Designing an antibody Fv against a DUF357 domain-containing protein

A leucine at the end of a helix is the landmark of this site on the target, a DUF357 domain-containing protein. In the starting model, side chains from both variable domains of the antibody, VH and VL, close around it. However plausible they look, the structures and binding effects described here are computed predictions, and none has been measured.

Target sequence: MLFISMCKAYAEREMNRMKTIFQSLEPVDHEFYRFAENYYKDGLHFFEKEMFPEAFEAFIISWAYLDVCLKLGIINVPDELRHYFTV

Starting design: VH: QVQLVQSGAEVKKPGSSVKVSCKASGGIFSDYGFSWVRQAPGQGLEWMGWIWAASGKANYAQKFQGRVIITADESSNTAYMELNSLKSEDTAVYYCAKIDLEIDPGEGVIMTLIPSIWGQGTMVTVSS VL: DIVLTQTPLSLPVSLGDQASISCRSSQSPVHSNGNSYVHWYLQKPGQSPKLLIYKTSSRASGVPDRFSGSGSGTDFTLKISRVEAEDLGVYFCSQSNGLTSITFGAGTKLELK

This is the structural model for those sequences.
């Protein structure tokens, strides 16, 4: 009970973070960006099915691929989003 | 199945430049990163730098900064490495390698670059 | 920059022997959060390096299961359970500093006694 409630809270926090980020990005045609999008969609699917540890992990992987894209120059992020990344 | 085919051997004089090509076939060139690595006769592997084709962003080993230029041309599916101001110690086999990226989401996200598919190598001999 | 130290530099064996090659990373556990990956290559004479093991312990496609990798922190090991003639050559370990750079060890020559 408490464990599931904590996992939901962590997954929901990451879900909302990723939603904000993707709403502000312009898509690019690159496999790492597509991986980020696909992991985000997987996270939404897991969250809807109440699979909160799986959702949390998917959102973290999605974020990691966007961080890679930023570091490799594949995407640019608006300045207000830079605090989400390890640049 | 990605394959990398490099340009032929070159003999150069000290002070000149060399530009080695690495043509990729298979897959989507703009998705790839490429690393350049050299090996002097009887010596180990020495990383020179990488490039990511989609952005054209390159990063160089400190030893080669200012002498090496790594580029990628999507129209020809070819990566290039140009080494300037050649010296005899630059005599080596020059390899290109396609870089794989792995991300492990465990505790503390871990990222690693893996030169996975290698070209056949290009011998560059620098002699007076 | 990361420095990878391989030992031994030369490893004489008989066919059928077990072989073990070490790779030590200068990368601090604090900076790597105690987690890092090493990759292993075999280079036969006149050939390009071939990937054997990636992410410390994962075998590349087509690599026999007599090859295994292990390690954590700064210490990594490649083992060959029964050396065959096709395994002779120079073994290199490799590690990246995140997305920034790549480093190779000096190599270990696996050769017949």
């Amino acid at each position: 009970m408490l464990f599931i409630s904590m996992c939901k809270a962590y997954a929901e926090r990451e879900m909302n973070r990723m939603k904000t980020i993707f709403q502000s990005l312009e898509p690019v045609d690159h496999e790492f960006y597509r991986f980020a999008e696909n992991y985000y969609k997987d996270g939404l699917h897991f969250f809807e099915k109440e699979m909160f540890p799986e959702a949390f992990e998917a959102f973290i992987i999605s974020w990691a691929y966007l961080d890679v894209c930023l570091k490799l120059g594949i995407i640019n992020v608006p300045d207000e989003l830079r605090h989400y990344f390890t640049v | 199945q990605v394959q990398l085919v490099q340009s032929g051997a070159e003999v150069k004089k000290p002070g000149s430049s060399v530009k080695v090509s690495c043509k990729a076939s298979g897959g989507i060139f703009s998705d790839y990163g490429f690393s350049w690595v050299r090996q002097a006769p009887g010596q180990g592997l020495e990383w020179m730098g990488w490039i990511w084709a989609a952005s054209g962003k390159a990063n160089y080993a400190q030893k080669f900064q200012g002498r090496v230029i790594i580029t990628a041309d999507e129209s020809s599916n070819t990566a290039y490495m140009e080494l300037n101001s050649l010296k005899s110690e630059d005599t080596a086999v020059y390899y290109c390698a396609k870089i794989d990226l792995e991300i492990d989401p465990g505790e503390g996200v871990i990222m690693t670059l893996i030169p996975s598919i290698w070209g056949q190598g290009t011998m560059v001999t620098v002699s007076s | 920059d990361i420095v990878l130290t391989q030992t031994p530099l030369s490893l004489p064996v008989s066919l059928g022997d077990q072989a073990s090659i070490s790779c030590r990373s200068s990368q601090s556990p604090v900076h790597s959060n105690g987690n890092s990956y090493v990759h292993w290559y075999l280079q036969k004479p006149g050939q390009s390096p071939k990937l054997l093991i990636y992410k410390t312990s994962s075998r590349a496609s087509g690599v026999p299961d007599r090859f295994s990798g292990s390690g954590s922190g700064t210490d990594f090991t490649l083992k060959i359970s029964r050396v065959e003639a096709e395994d002779l050559g120079v073994y290199f370990c490799s590690q990246s500093n995140g997305l920034t750079s790549i480093t190779f060890g000096a190599g270990t020559k696996l050769e017949l006694k």

Residues are numbered sequentially along each chain, not by an antibody scheme. The leucine, target L72, touches VH W50, W52 and K57 of CDR-H2 and VL L99 of CDR-L3. Beside it, CDR-H3 lies along a largely nonpolar helical surface that includes target F32, I61, A64, Y65 and V68. At a polar edge, CDR-H1 meets target H30, E31 and R34. Each mutant is made from, and compared with, the best design so far, called the parent sequence.

1. VH T112→E + VL V38→P ranks better than the starting design. Neither position, the first in CDR-H3 and the second in CDR-L1, keeps up any contact with the target before or after the change, so the contacts do not explain the gain. An indirect effect on loop shape is possible, but it cannot be assigned to either edit. Both are carried forward in the parent sequence.

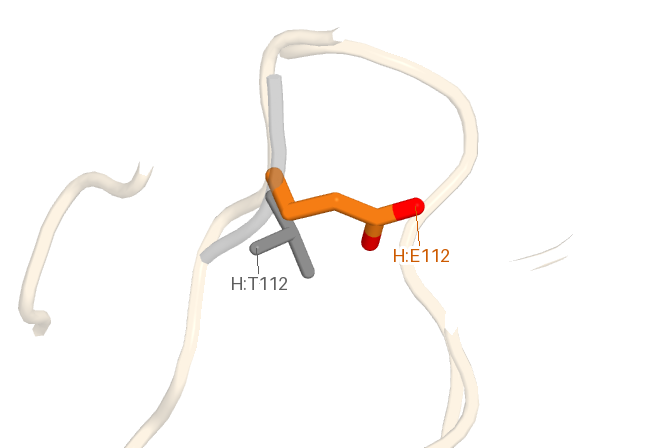
VH T112→E, with no target residue near enough to draw; in the close-ups, old side chains are gray, new ones orange and target residues blue. The close-ups each come from a single predicted structure, whose polar contacts are dashed; a bond that most other predictions lack is treated as absent in the text.

2. With VH S55→A + VH L101→Y + VL L99→Y, predicted binding is far weaker. In the parent sequence, VH S55 hydrogen-bonds to the backbone of target L72 and rests against G73. VH L101 lies on target F32, Y65 and V68, and VL L99 on target V68, K71 and L72. The mutant cannot be placed reliably, so its contacts are unknown. Alanine lacks the serine hydroxyl, and the tyrosines may be too bulky for the spaces the leucines fill. None of the edits is kept.

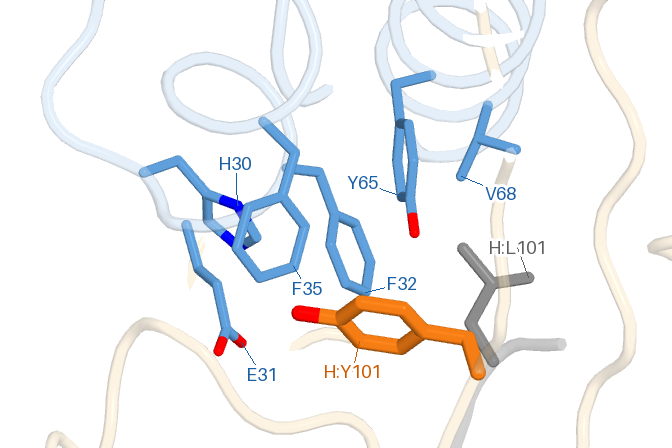
VH L101→Y, laid onto the pose of the parent sequence, with target H30, E31, F32, F35, Y65 and V68.

3. VH S30→V + VH K57→T + VH I103→V lowers predicted affinity. VH residue 30 only grazes target H30 in either form. Threonine at VH 57 still touches target L72, but its hydrogen bond goes to the backbone of L72, where the lysine's went to that of K71. Valine at VH 103, a carbon shorter than isoleucine, keeps target Y65 and loses A64. The shifted bond or the thinner packing could account for the decline, and the parent sequence stands.

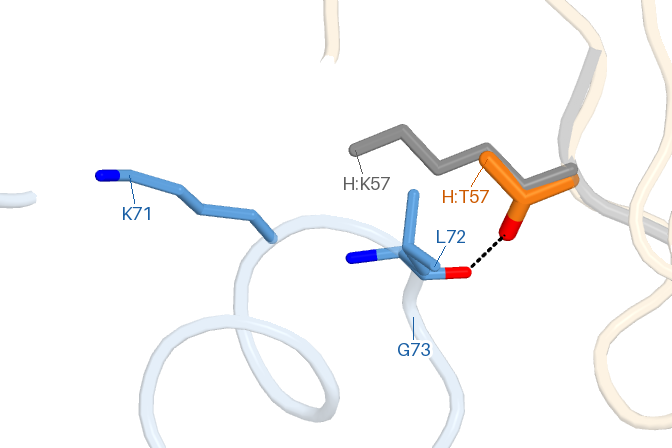
VH K57→T beside target K71, L72 and G73.

4. Computed binding goes down sharply for VH S30→A + VH D31→F + VL L99→D, and no dependable model of the complex emerges. VH S30 has little contact to lose. VH D31, however, forms a salt bridge with target R34 and hydrogen-bonds to the backbone of target E31, despite the like charge on that glutamate. A phenylalanine side chain can do neither. Aspartate at VL 99 would also bring a charge against target V68 and L72, where shedding its water is likely to be costly. The mutant is discarded.

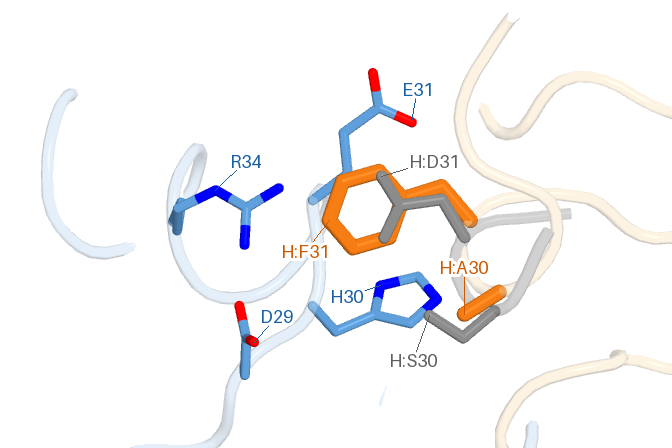
VH D31→F + VH S30→A, superimposed on the pose of the parent sequence, near target D29, H30, E31 and R34.

5. VH M111→Y makes predicted binding stronger. The methionine in CDR-H3 lies against target A64, D67 and V68. Tyrosine keeps the packing against D67 and V68 and adds a hydrogen bond to D67. This spot pairs a nonpolar side chain with a carboxylate, and a ring tipped with a hydroxyl probably suits both. Because the edit is made alone, the gain belongs to it, and VH Y111 joins the parent sequence.

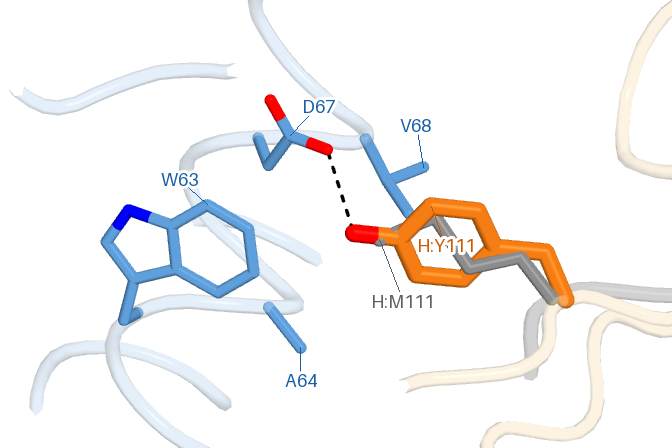
VH M111→Y with target W63, A64, D67 and V68.

6. The mutant VH K57→P + VH P105→I + VH V109→L ranks far worse. In the parent sequence, VH K57 bonds to the backbone of target K71 and leans on L72, VH P105 meets target E57 and I61, and VH V109 touches target W63. The new arrangement is too uncertain to read. Proline at VH 57 is a reasonable suspect, since it cannot donate a hydrogen bond and may distort CDR-H2, but the CDR-H3 edits could contribute. All three are dropped.

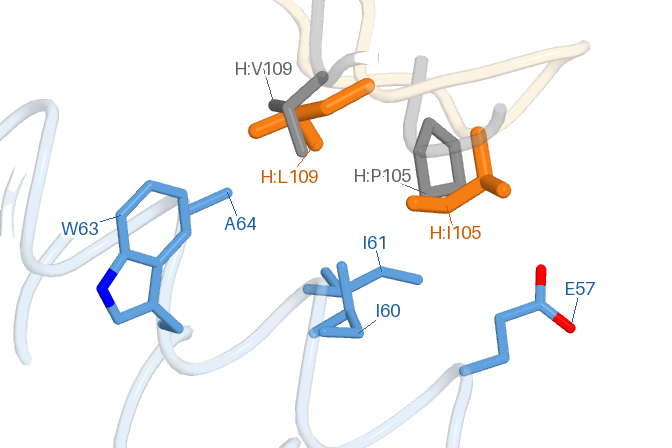
VH P105→I + VH V109→L with target E57, I60, I61, W63 and A64.

7. After VH I28→T + VL T100→I, predicted affinity is about the same. VH I28 only brushes target R34, and threonine gives up even that. VL residue 100 has no lasting contact in either form. Both positions seem peripheral enough to tolerate these swaps between polar and nonpolar side chains. The parent sequence stays as it is.

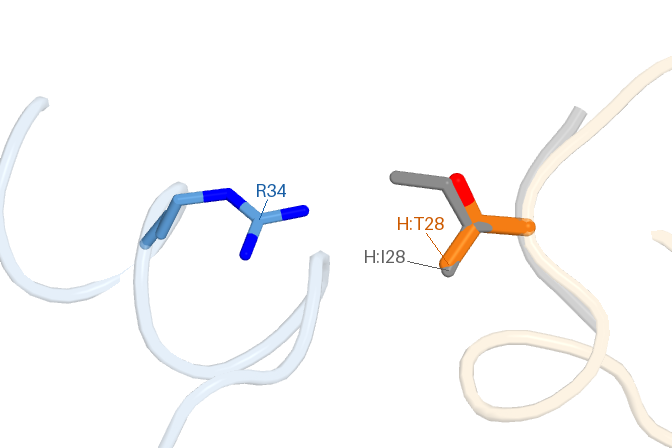
VH I28→T near target R34.

8. VH W52→M + VH K57→L + VH Y111→V gives much weaker predicted binding. Methionine at VH 52 keeps target L72 but loses F32. Leucine at VH 57 also keeps target L72, without the hydrogen bond to the K71 backbone. Valine at VH 111 touches target V68 but no longer reaches D67. Elsewhere, VH D31 loses a backbone hydrogen bond to target H30, and VH L101 comes away from target Y65. Each new side chain does only part of the old one's job, which suggests that being nonpolar is not enough here. The edits are not retained.

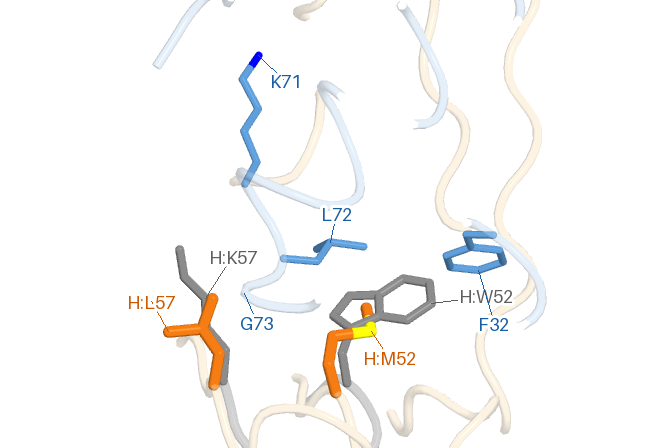
VH K57→L + VH W52→M with target F32, K71, L72 and G73.

9. For VH D31→K + VH I103→A + VH V109→M, predicted affinity is far lower. The mutant has no trustworthy pose, so only the old contacts offer clues. Lysine at VH 31 might suit the nearby target E31, but it would replace the salt bridge to target R34 with repulsion. Alanine at VH 103 removes most of the side chain that covers target A64 and Y65, and methionine at VH 109 may fit differently against target W63. These effects cannot be separated, and the parent sequence is unchanged.

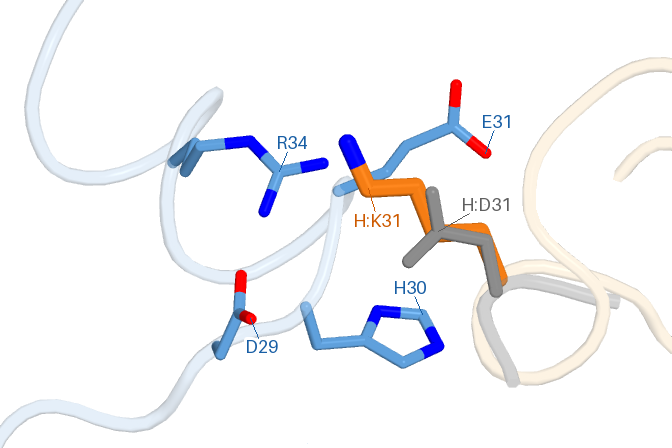
VH D31→K, placed on the pose of the parent sequence, with target D29, H30, E31 and R34.

10. VH I28→W + VH D31→E + VH Y111→G ranks much worse. The tryptophan finds no stable contact. Glutamate at VH 31 preserves the hydrogen bonds and the salt bridge to target R34, but now sits near the negative charge of target D29 as well as target E31. Glycine at VH 111 loses target D67 and scarcely reaches V68. Other contacts shift: VH P105 moves from target E57 to I60, VH I110 replaces VH V109 against target W63, and VH W52 gains target I74. Losing the tyrosine is a likely cost, given mutant 5, and extra repulsion may add to it. Nothing is carried forward.

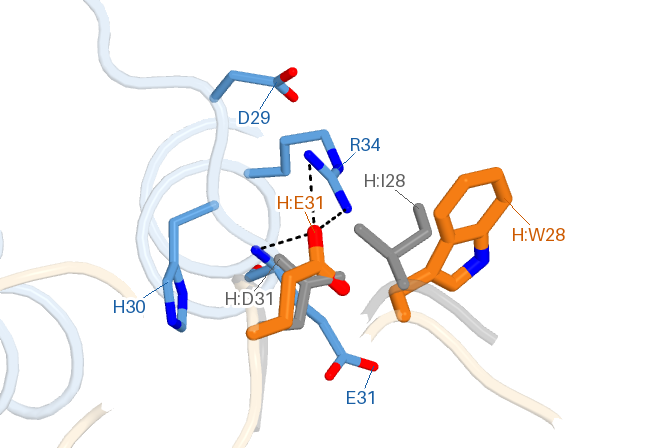
VH D31→E + VH I28→W beside target D29, H30, E31 and R34.

11. The single edit VH L101→W sends computed binding far down. The leucine nestles among target F32, Y65 and V68, whereas the tryptophan mutant cannot be positioned with confidence. Both side chains are hydrophobic, so size and shape are the probable difficulty. That reading also fits mutant 2, which has tyrosine here among other edits. The parent sequence keeps its leucine.

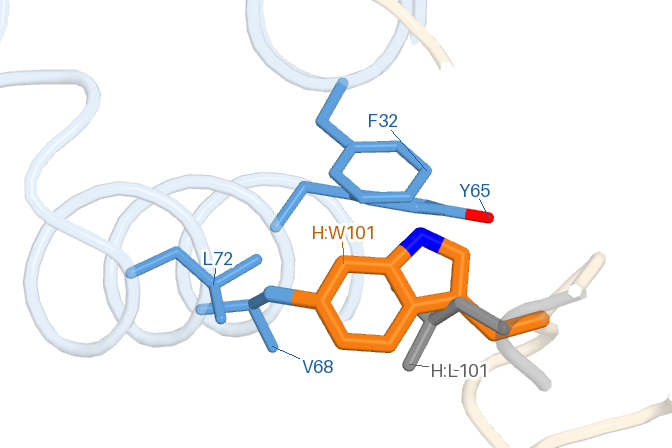
VH L101→W with target F32, Y65, V68 and L72.

12. Predicted binding is much weaker with VH D31→G + VL L99→I. Glycine merely skims target H30 and E31, with no hydrogen bonds and no salt bridge to R34. Isoleucine at VL 99 holds target K71 and L72 but loses V68, and VH L101 again parts from target Y65. The missing polar anchor is a plausible cause, although the different branching of isoleucine may matter too. Neither edit is kept.

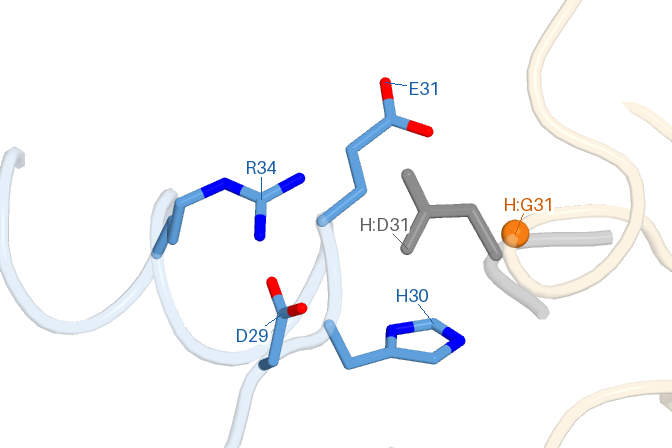
VH D31→G with target D29, H30, E31 and R34.

13. VH P105→L leaves computed binding essentially unchanged. Proline touches target E57 and I61, and leucine keeps both while adding I60. The position apparently does not need the proline ring, and a wider contact does not by itself improve a design. The parent sequence is retained.

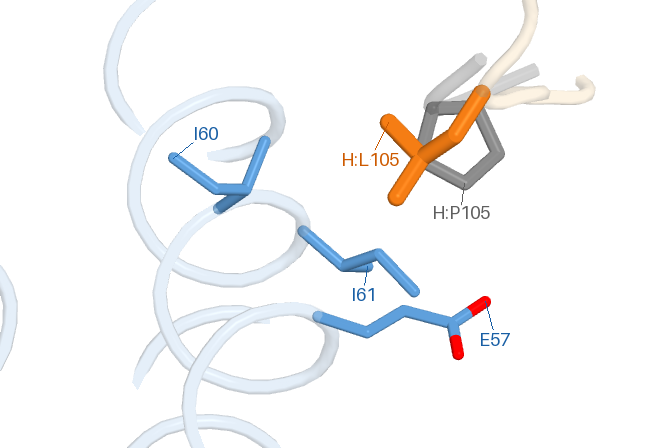
VH P105→L against target E57, I60 and I61.

14. VH W52→Y lowers predicted affinity greatly. Tryptophan spans target F32 and L72. Tyrosine keeps L72, reaches I74 and hydrogen-bonds to H30, but leaves F32. VH I103 picks up target F32 and V68, while VH D31 loses its hydrogen bonds to target H30 and E31, along with its closeness to the charge of E31. The new contacts evidently do not compensate. Methionine at VH 52 also loses target F32, so the broad indole ring may be needed to bridge this gap and keep CDR-H1 seated. The tryptophan stays.

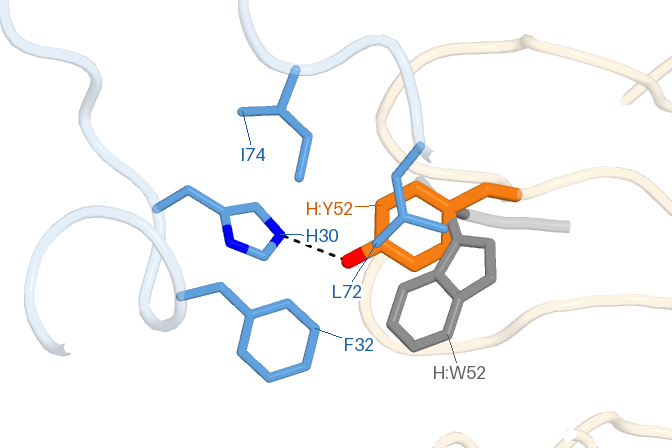
VH W52→Y among target H30, F32, L72 and I74.

15. VH A58→T + VH D104→T + VH P105→V ranks better. VH residues 58 and 104 have no persistent contact before or after. Valine at VH 105 rests on target I60 instead of E57 and I61, and VH V109 leaves target W63. These contacts do not clearly explain the gain. Removing an acidic residue from a loop near target E57 may help, as may a change in loop shape, but no edit is isolated. All three enter the parent sequence.

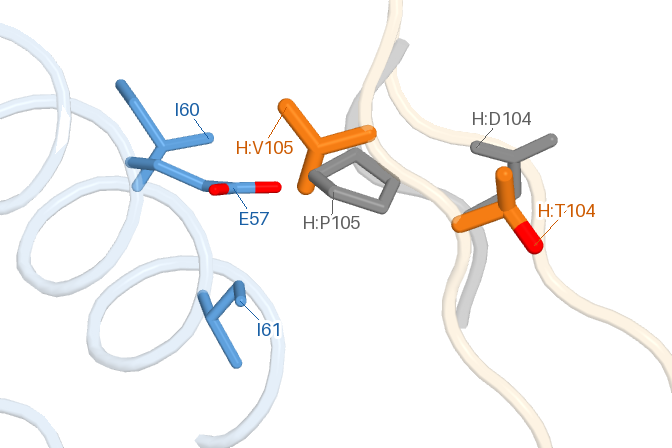
VH P105→V + VH D104→T with target E57, I60 and I61.

Mutant 15 is the best design overall. It ranks far better than the start, and its interface is predicted with confidence. It carries VH A58→T + VH D104→T + VH P105→V + VH M111→Y + VH T112→E + VL V38→P.

Final design: VH: QVQLVQSGAEVKKPGSSVKVSCKASGGIFSDYGFSWVRQAPGQGLEWMGWIWAASGKTNYAQKFQGRVIITADESSNTAYMELNSLKSEDTAVYYCAKIDLEITVGEGVIYELIPSIWGQGTMVTVSS VL: DIVLTQTPLSLPVSLGDQASISCRSSQSPVHSNGNSYPHWYLQKPGQSPKLLIYKTSSRASGVPDRFSGSGSGTDFTLKISRVEAEDLGVYFCSQSNGLTSITFGAGTKLELK

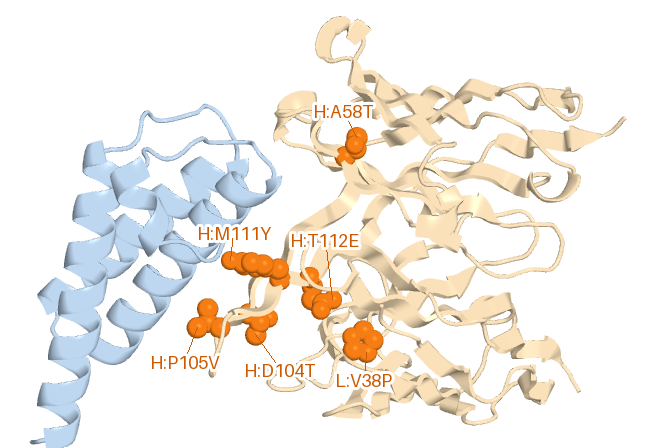
The whole final complex, with the target pale blue, the binder pale orange and the side chains that differ from the start as orange spheres.

The predictions favor a binder that covers the target's nonpolar surface with closely fitted side chains. That means tryptophan at VH 52 across target F32 and L72, and leucine at VH 101 among target F32, Y65 and V68, both supported by single edits. Isoleucine at VH 103 and leucine at VL 99 extend the cover, though they are changed only alongside other positions. VH W50 also lies on target L72 and is never varied. VH 105 is more permissive, accommodating proline, leucine or, with accompanying edits, valine.

Around that core, the predictions favor specific polar partners. Tyrosine at VH 111, hydrogen-bonded to target D67, is the one improvement traced to a single edit. Evidence from combined edits points to aspartate at VH 31 facing target R34, and to serine at VH 55 and lysine at VH 57 bonding to the target backbone at the helix end. The changes to avoid, on these predictions, are large aromatics at VH 101, smaller substitutes for the tryptophan at VH 52 and, less certainly, a charge at VL 99 or side chains that give up the links to target R34 and D67.